Side-chain substitutions in a minibinder against a Saccharomonospora polyketide cyclase family protein

The starting design is a 72-residue minibinder that sets two helices and a strand against a mostly helical face of its target, a Saccharomonospora protein of the polyketide cyclase / dehydrase and lipid transport family. All structures and outcomes here are computed predictions, not laboratory measurements.

Target sequence: MATIQGEIFIDRPPTQVFDVLADPRNEPRYNPRIVGVDKLTEGPVGVGSRFASRARTAGRTGTMTVQLTGYDRPRRLTSTIRSASMDIDGELTFEAASGGTLARWRWHLRPRGLLAMAGPLLTGAGRRTERRVWRDLKRYLEAGVGR

Starting design: SNDNFTEEEKKFIEELSKAIKKVLPEFPDPDDVKEDGGLIEFEFEARGIIFKVEVVLDENGEPEFIITPRKA

Folding the sequences together gives this model.
């Protein structure tokens, strides 16, 4: 089993941090690798909402489907992410601390086929990417109302 | 020798390397490679073969996988 987890302090209220992360359409604002996100379901963001997220790397575009499976605003968000290479189950928690938020992430990676034999590669590369994206998100949020 | 692979091992190396290279759109992020000075290195063992995976940026700033197998 391949698992990526970590935490970061963000000097913003949990409701603000939660609301930005709960809507994947915000991700291009702090992660330039995400070139677009479309909401696939009608209605407000909540349990069962699905999104098509598009990432571009090495001149290629990959698509991921994100589905929210838990929505406990502002404390906890859970999701599944499906891509060509793997499935991911995700959990985010947001704890009020020192006037800001202690955000924690946990991703369980389930690679398809032979890629499952390269778990340490996936966790090593994924850990680096998560750390950087969360650092950029922190900077984005702390710079003010996101735009 | 230890560095000579059987035909079964060669096929396994080829297929796993293809599978690894297919994750390029998902990771690693080019910014991760830039932050580490243009090279990230991973190593893992599968079926008695050690895979050294080096991630570098090509001329266009895009990630490229260099995979070097050796016997464990």
């Amino acid at each position: 089993m391949a698992t990526i987890q970590g935490e970061i302090f963000i000097d913003r209220p949990p409701t603000q941090v939660f609301d930005v992360l709960a809507d994947p359409r915000n991700e291009p604002r702090y992660n330039p690798r995400i070139v677009g996100v479309d909401k696939l379901t009608e209605g407000p963001v909540g349990v069962g909402s699905r999104f098509a997220s598009r990432a571009r790397t090495a001149g290629r575009t990959g698509t991921m489907t994100v589905q929210l499976t838990g929505y406990d605003r502002p404390r906890r968000l859970t999701s599944t992410i499906r891509s060509a290479s793997m499935d991911i189950d995700g959990e985010l928690t947001f704890e009020a601390a020192s006037g800001g938020t202690l955000a924690r992430w946990r991703w369980h990676l389930r690679p398809r086929g032979l890629l499952a034999m390269a778990g340490p590669l996936l966790t090593g590369a994924g850990r680096r990417t998560e750390r950087r994206v969360w650092r950029d998100l922190k900077r984005y949020l702390e710079a003010g109302v996101g735009r | 020798s230890n560095d000579n692979f059987t035909e079964e091992e060669k096929k396994f190396i080829e297929e796993l390397s293809k599978a690894i290279k297919k994750v390029l759109p998902e990771f690693p992020d080019p910014d991760d490679v830039k932050e580490d000075g243009g090279l990230i290195e991973f190593e893992f063992e599968a079926r008695g073969i050690i895979f050294k995976v080096e991630v570098v940026l090509d001329e266009n700033g895009e990630p490229e996988f260099i995979i070097t197998p050796r016997k464990a």

Nonpolar residues of the binder's first helix and first strand cover the target's helical stretch from Leu114 to Ala125. The end of that binder helix reaches target Thr57 and Ser85, while the acidic second helix pairs with target Arg128, Arg132 and Arg135.

Round 1 makes F27M at the end of the binder's first helix, where Phe27 rests on target Ala125. The variant outperforms the start in silico and becomes the running best. Met27 only grazes target Met86, Leu122, Ala125 and Gly126, so the benefit may come from a flexible chain fitting more easily than a ring.

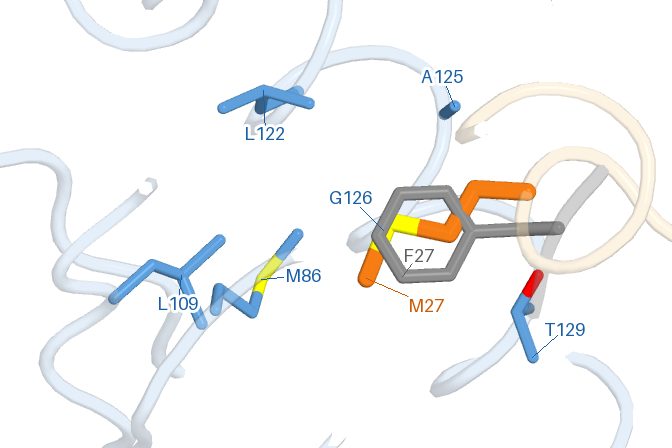
F27M near target Met86, Leu122 and Ala125, with the old side chain gray, the new one orange and target residues blue. Dashes in these pictures mark polar contacts in a single prediction; only those that persist from model to model count as bonds in the text.

Round 2 tries A19L in the first helix, where Ala19 brushes target Leu115. It is inferior by the score. Leu19 reaches target Leu114 and Leu115, but binder Asp29 and Asp32 lose contacts, perhaps because the added bulk shifts the binder.

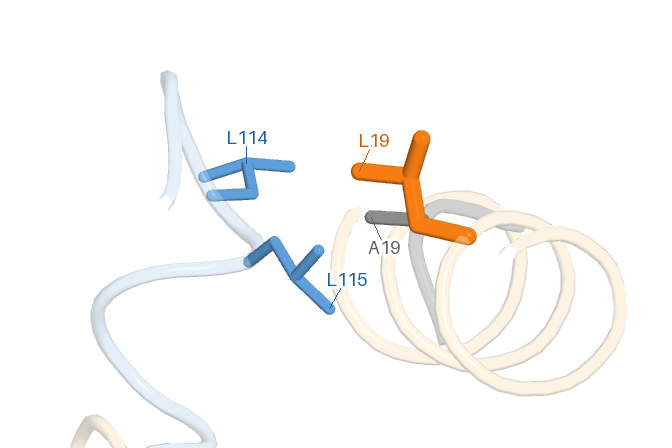
A19L beside target Leu114 and Leu115.

Round 3 introduces P63Y in the third strand, where Pro63 lies against target Ala58. It underperforms the running best by a wide margin in silico. Tyr63 keeps that contact, while binder Asp32 loses its hydrogen bonds to target Thr129, suggesting a disturbance that extends beyond the site.

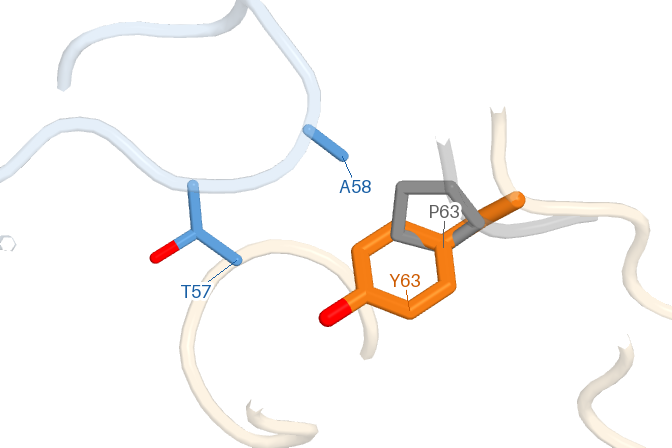
P63Y beside target Thr57 and Ala58.

Round 4 tests F42D in the first strand, replacing a ring that covers target Leu121, Gly124 and Ala125. The result is inferior by the score. Asp42 retains only Leu121, and a carboxylate probably suits this nonpolar patch poorly.

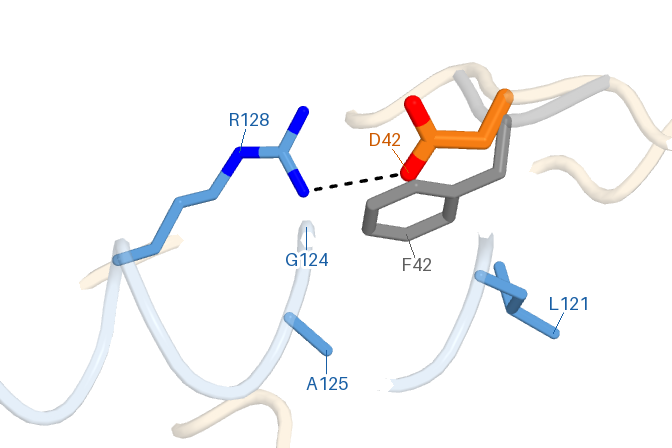
F42D with target Leu121, Gly124 and Ala125.

In round 5, F12L alters a first-helix residue that touches target Met117. The variant underperforms in silico. Leu12 still meets Met117, and binder Asp29 loses its salt bridge to target Arg33, but contacts gained elsewhere leave the cause unclear.

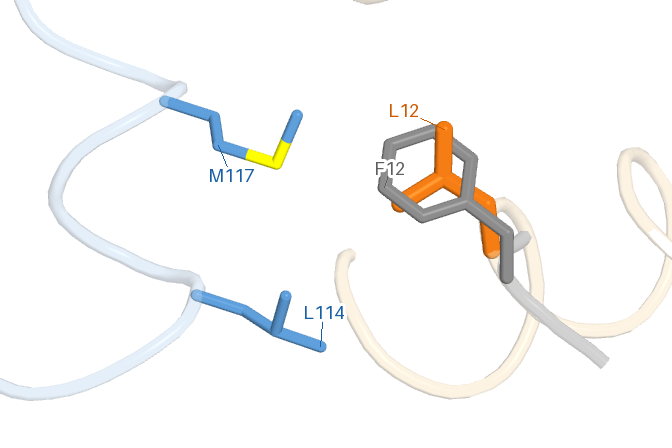
F12L with target Leu114 and Met117.

Round 6 makes P25E in the first helix, where the Pro25 backbone hydrogen-bonds to target Thr57. It is inferior by the score. Glu25 merely skims target Arg33, Thr57 and Ala58. Loss of the backbone bond, and of those between binder Asp32 and target Thr129, may account for the decline.

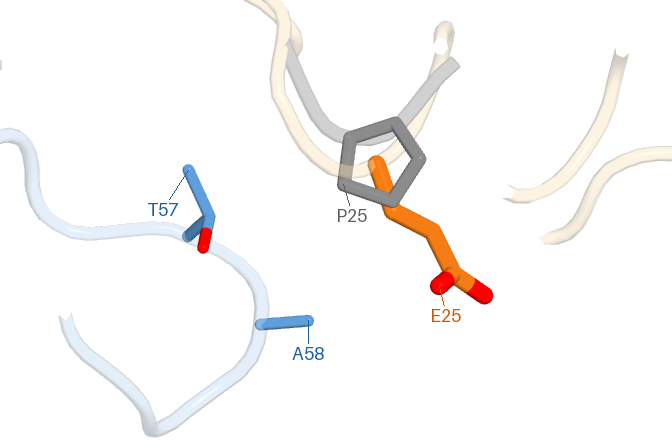
P25E near target Thr57 and Ala58.

Round 7 applies E26F to the neighboring residue, which hydrogen-bonds to target Ser85. The variant is superior by the score and is carried forward. Phe26 lies across target strand residues Ala55, Thr57, Arg60, Thr61 and Gly62. Covering this surface with a nonpolar side chain plausibly outweighs losing the hydrogen bond and a salt bridge to target Arg33.

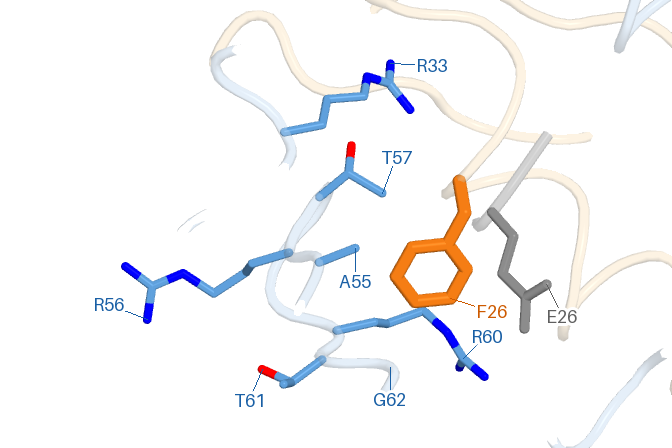
E26F with target Ala55, Thr57, Arg60, Thr61 and Gly62.

Round 8 returns to A19L, with Ala19 now seated against target Leu115. It underperforms the new running best in silico. Leu19 again adds target Leu114, and nothing is lost elsewhere, so the contacts do not explain the result.

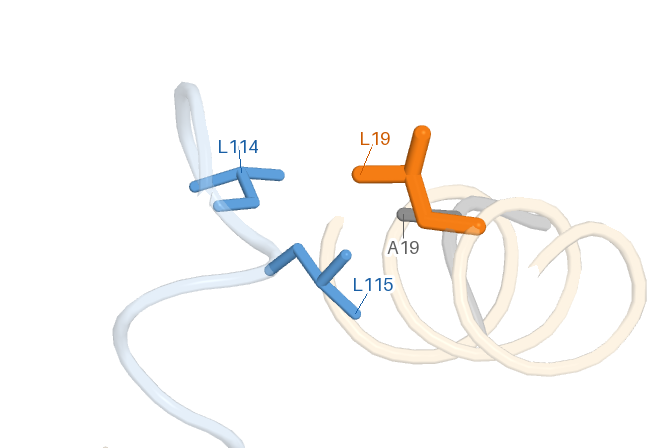
A19L with target Leu114 and Leu115.

Round 9 examines L16I at a first-helix contact with target Leu114. It is inferior by the score. Ile16 keeps that contact, but binder Phe26 loses target Thr57 and Arg60. Branching nearer the backbone may alter how the helix sits.

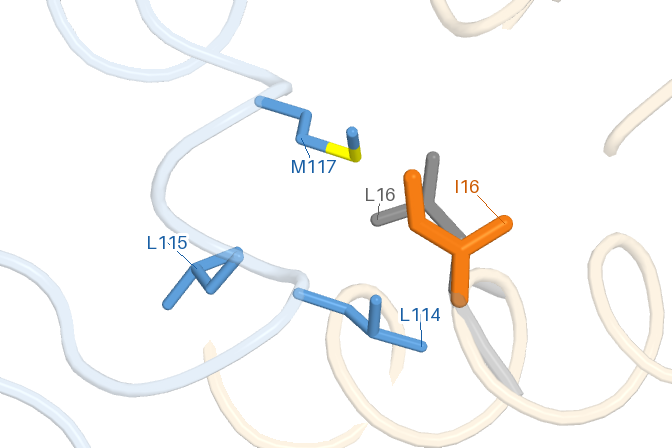
L16I near target Leu114, Leu115 and Met117.

Round 10 combines V23T, E45Q and P63H. Val23, in the first helix, contacts target Ser85 and Leu115, while on the strands Glu45 grazes target Met117 and Pro63 meets target Ala58. The combination underperforms in silico. Thr23 keeps only Leu115, the other two retain their partners, and binder Pro25 loses its bond to target Thr57. A hydroxyl beside a leucine may be unfavorable, but no substitution can be singled out.

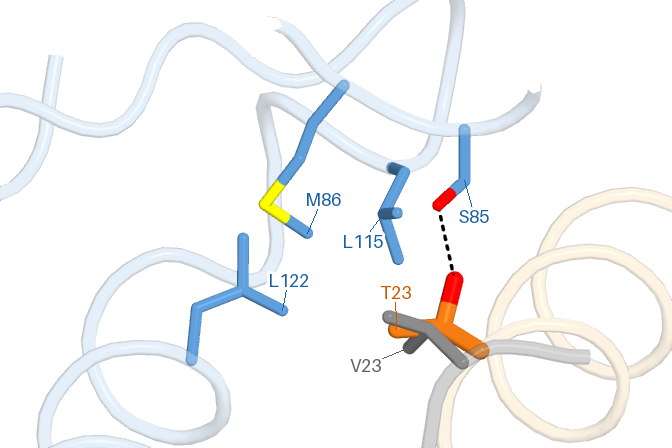
V23T with target Ser85, Met86, Leu115 and Leu122.

Round 11 places P28F in the loop after the first helix, where the Pro28 backbone hydrogen-bonds to target Arg33. It outperforms the running best in silico and replaces it. Phe28 preserves the bond and adds contact with target Ala125, whose small side chain probably leaves room for a ring.

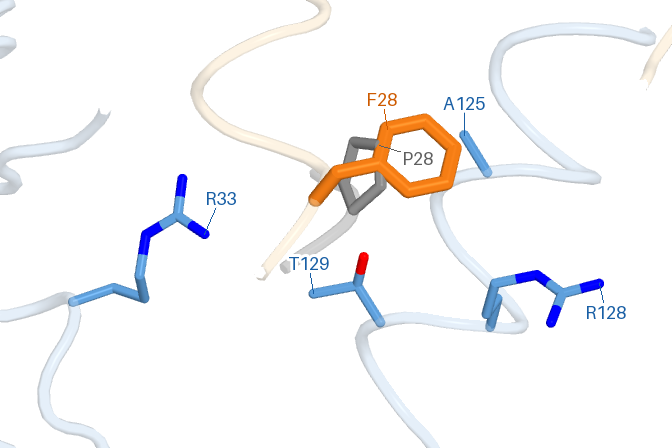
P28F near target Arg33 and Ala125.

Round 12 joins P25A, F42Y and P63V. Pro25 bonds to target Thr57 and touches Arg60, Phe42 covers target Leu121, Gly124 and Ala125, and Pro63 now has no consistent partner. The variant is superior by the score, and all three are kept. Ala25 retains the backbone bond but leaves Arg60, Tyr42 covers the same patch, and Val63 finds no lasting contact. Binder Asp32 gains a salt bridge to target Arg33 and a backbone bond to target Arg128. These may help, though credit cannot be divided among the substitutions.

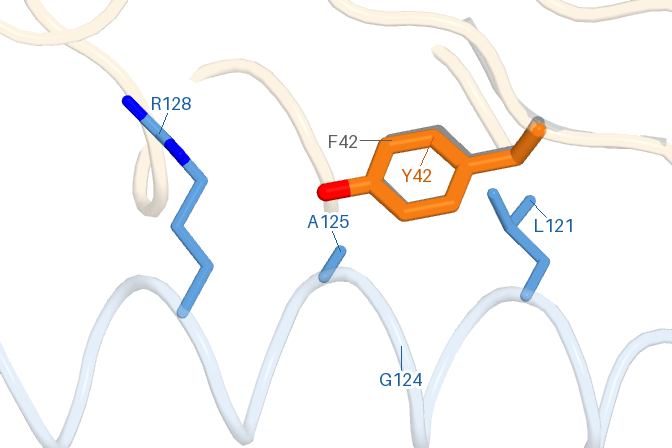
F42Y with target Leu121, Gly124, Ala125 and Arg128.

Round 13 makes I20E in the first helix, where Ile20 sits against target Ala118 and Leu121. It is far inferior by the score, and no reliable binding arrangement is predicted. The likely cause is a charge placed in the hydrophobic center of the interface.

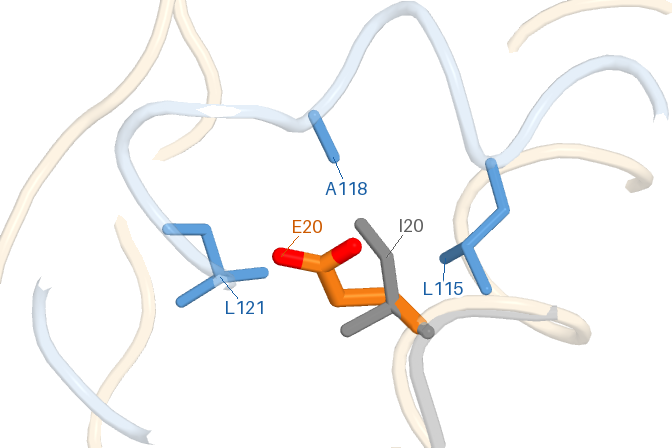
I20E laid onto the earlier design's pose, near target Leu115, Ala118 and Leu121.

Round 14 groups F12H, A19F and D32E. Phe12 contacts target Leu114 and Met117, and Ala19 brushes target Leu115. Asp32, in the second helix, pairs with target Arg33 and Arg132 and makes a backbone bond to target Arg128. The variant underperforms severely in silico and cannot be placed on the target with confidence. Added polarity at 12, bulk at 19 or a longer acid at 32 could each contribute.

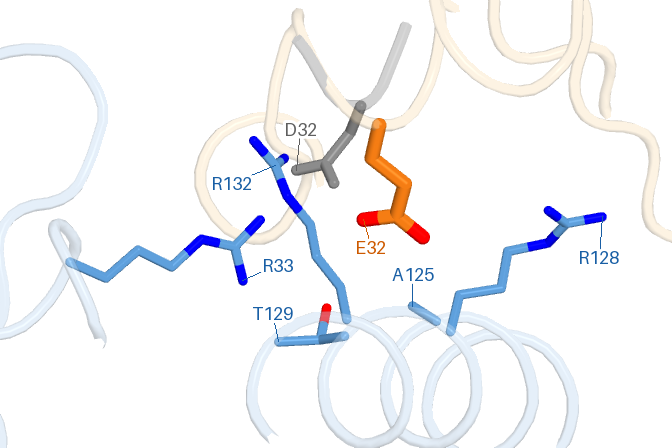
D32E with target Arg33, Arg128 and Arg132.

Round 15 tries F26M, replacing the ring that spans target Ala55 to Thr57 and Arg60 to Gly62. It is about level by the score, and Phe26 stays. Met26 reaches only Ala55, Arg60 and Thr61, suggesting that partial nonpolar cover of these target strands is enough.

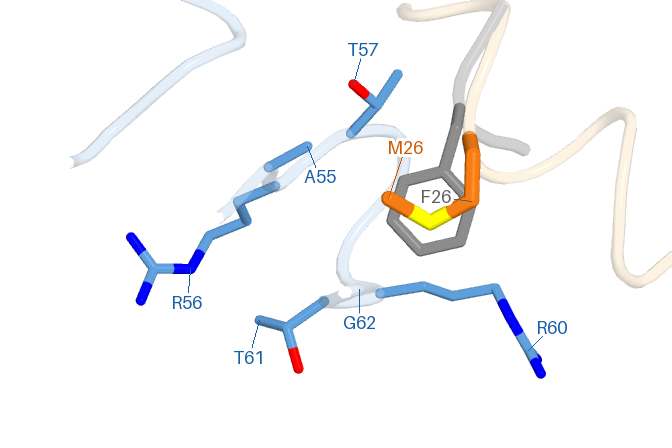
F26M with target Ala55, Thr57, Arg60 and Thr61.

Round 16 combines E15L, F28L and R47K. Glu15, in the first helix, skims target Leu114, while loop residues Phe28 and Arg47 touch target Ala125 and Met117, respectively. The set is inferior by the score. Each new residue keeps its partner, and the Leu28 backbone bonds to target Arg33. However, binder Asp32 loses its links to target Arg33 and Arg128, a possible cause that cannot be traced to one substitution.

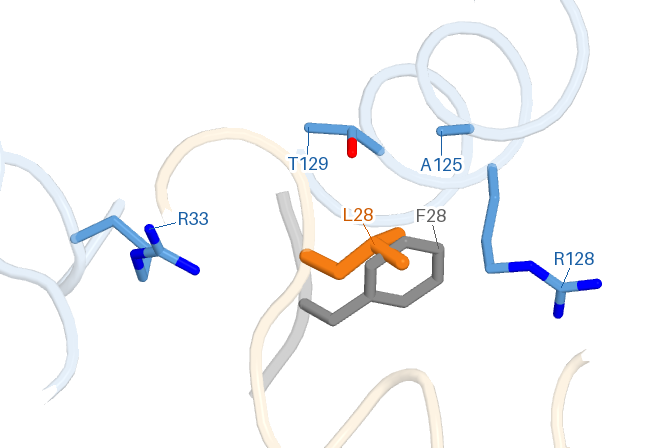
F28L near target Arg33, Ala125 and Arg128.

Round 17 tests F44L in the first strand, where Phe44 covers target Ala118, Pro120 and Leu121. It underperforms in silico. Leu44 no longer reaches Pro120, and binder Ile20 loses target Ala118, so the ring probably fills this space more completely.

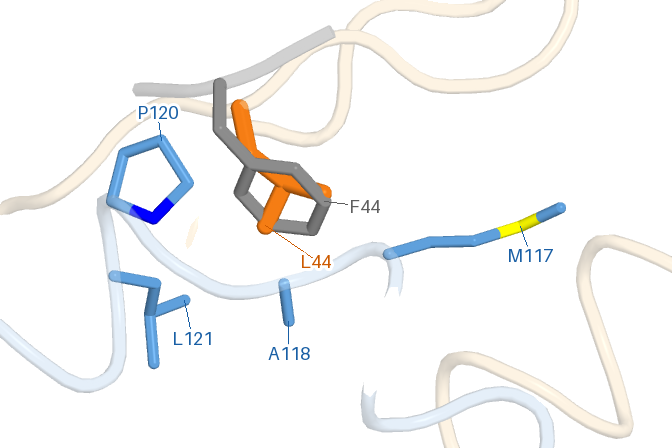
F44L with target Ala118, Pro120 and Leu121.

The overall best is the round 12 design, which carries P25A, E26F, F27M, P28F, F42Y and P63V. It is far superior to the start by the score, and its interface is predicted with confidence.

Final design: SNDNFTEEEKKFIEELSKAIKKVLAFMFDPDDVKEDGGLIEYEFEARGIIFKVEVVLDENGEVEFIITPRKA

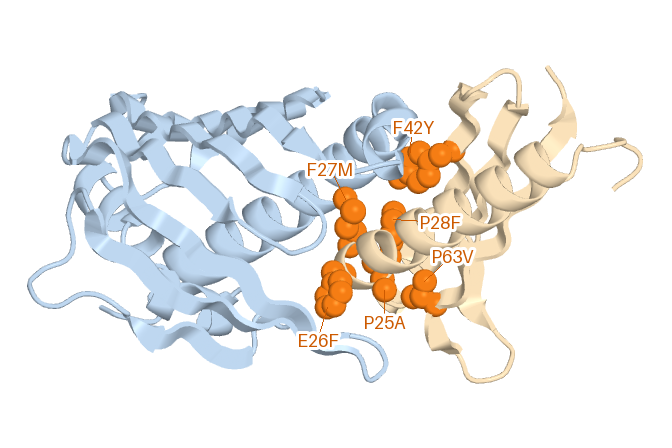
The final complex, with the target pale blue, the binder pale orange and side chains that differ from the start as orange spheres.

Against this target, the predictions favor nonpolar cover from Leu114 to Ala125, supplied by binder Phe12, Leu16, Ile20 and Val23 and by aromatic rings at 42 and 44. They also favor methionine at binder position 27, phenylalanine at 28, and either residue at 26 to cover the target's strands, beside a backbone hydrogen bond from position 25 to target Thr57. Binder Asp29, Asp32, Glu35 and Asp36 complement the target's arginines, although none is varied alone.

The predictions disfavor acids at binder positions 20, 25 and 42, leucine at 12, 19 or 44, isoleucine at 16 and tyrosine at 63. Extra contact alone is an unreliable guide, since leucine at 19 touches more of the target than alanine yet fares worse both times.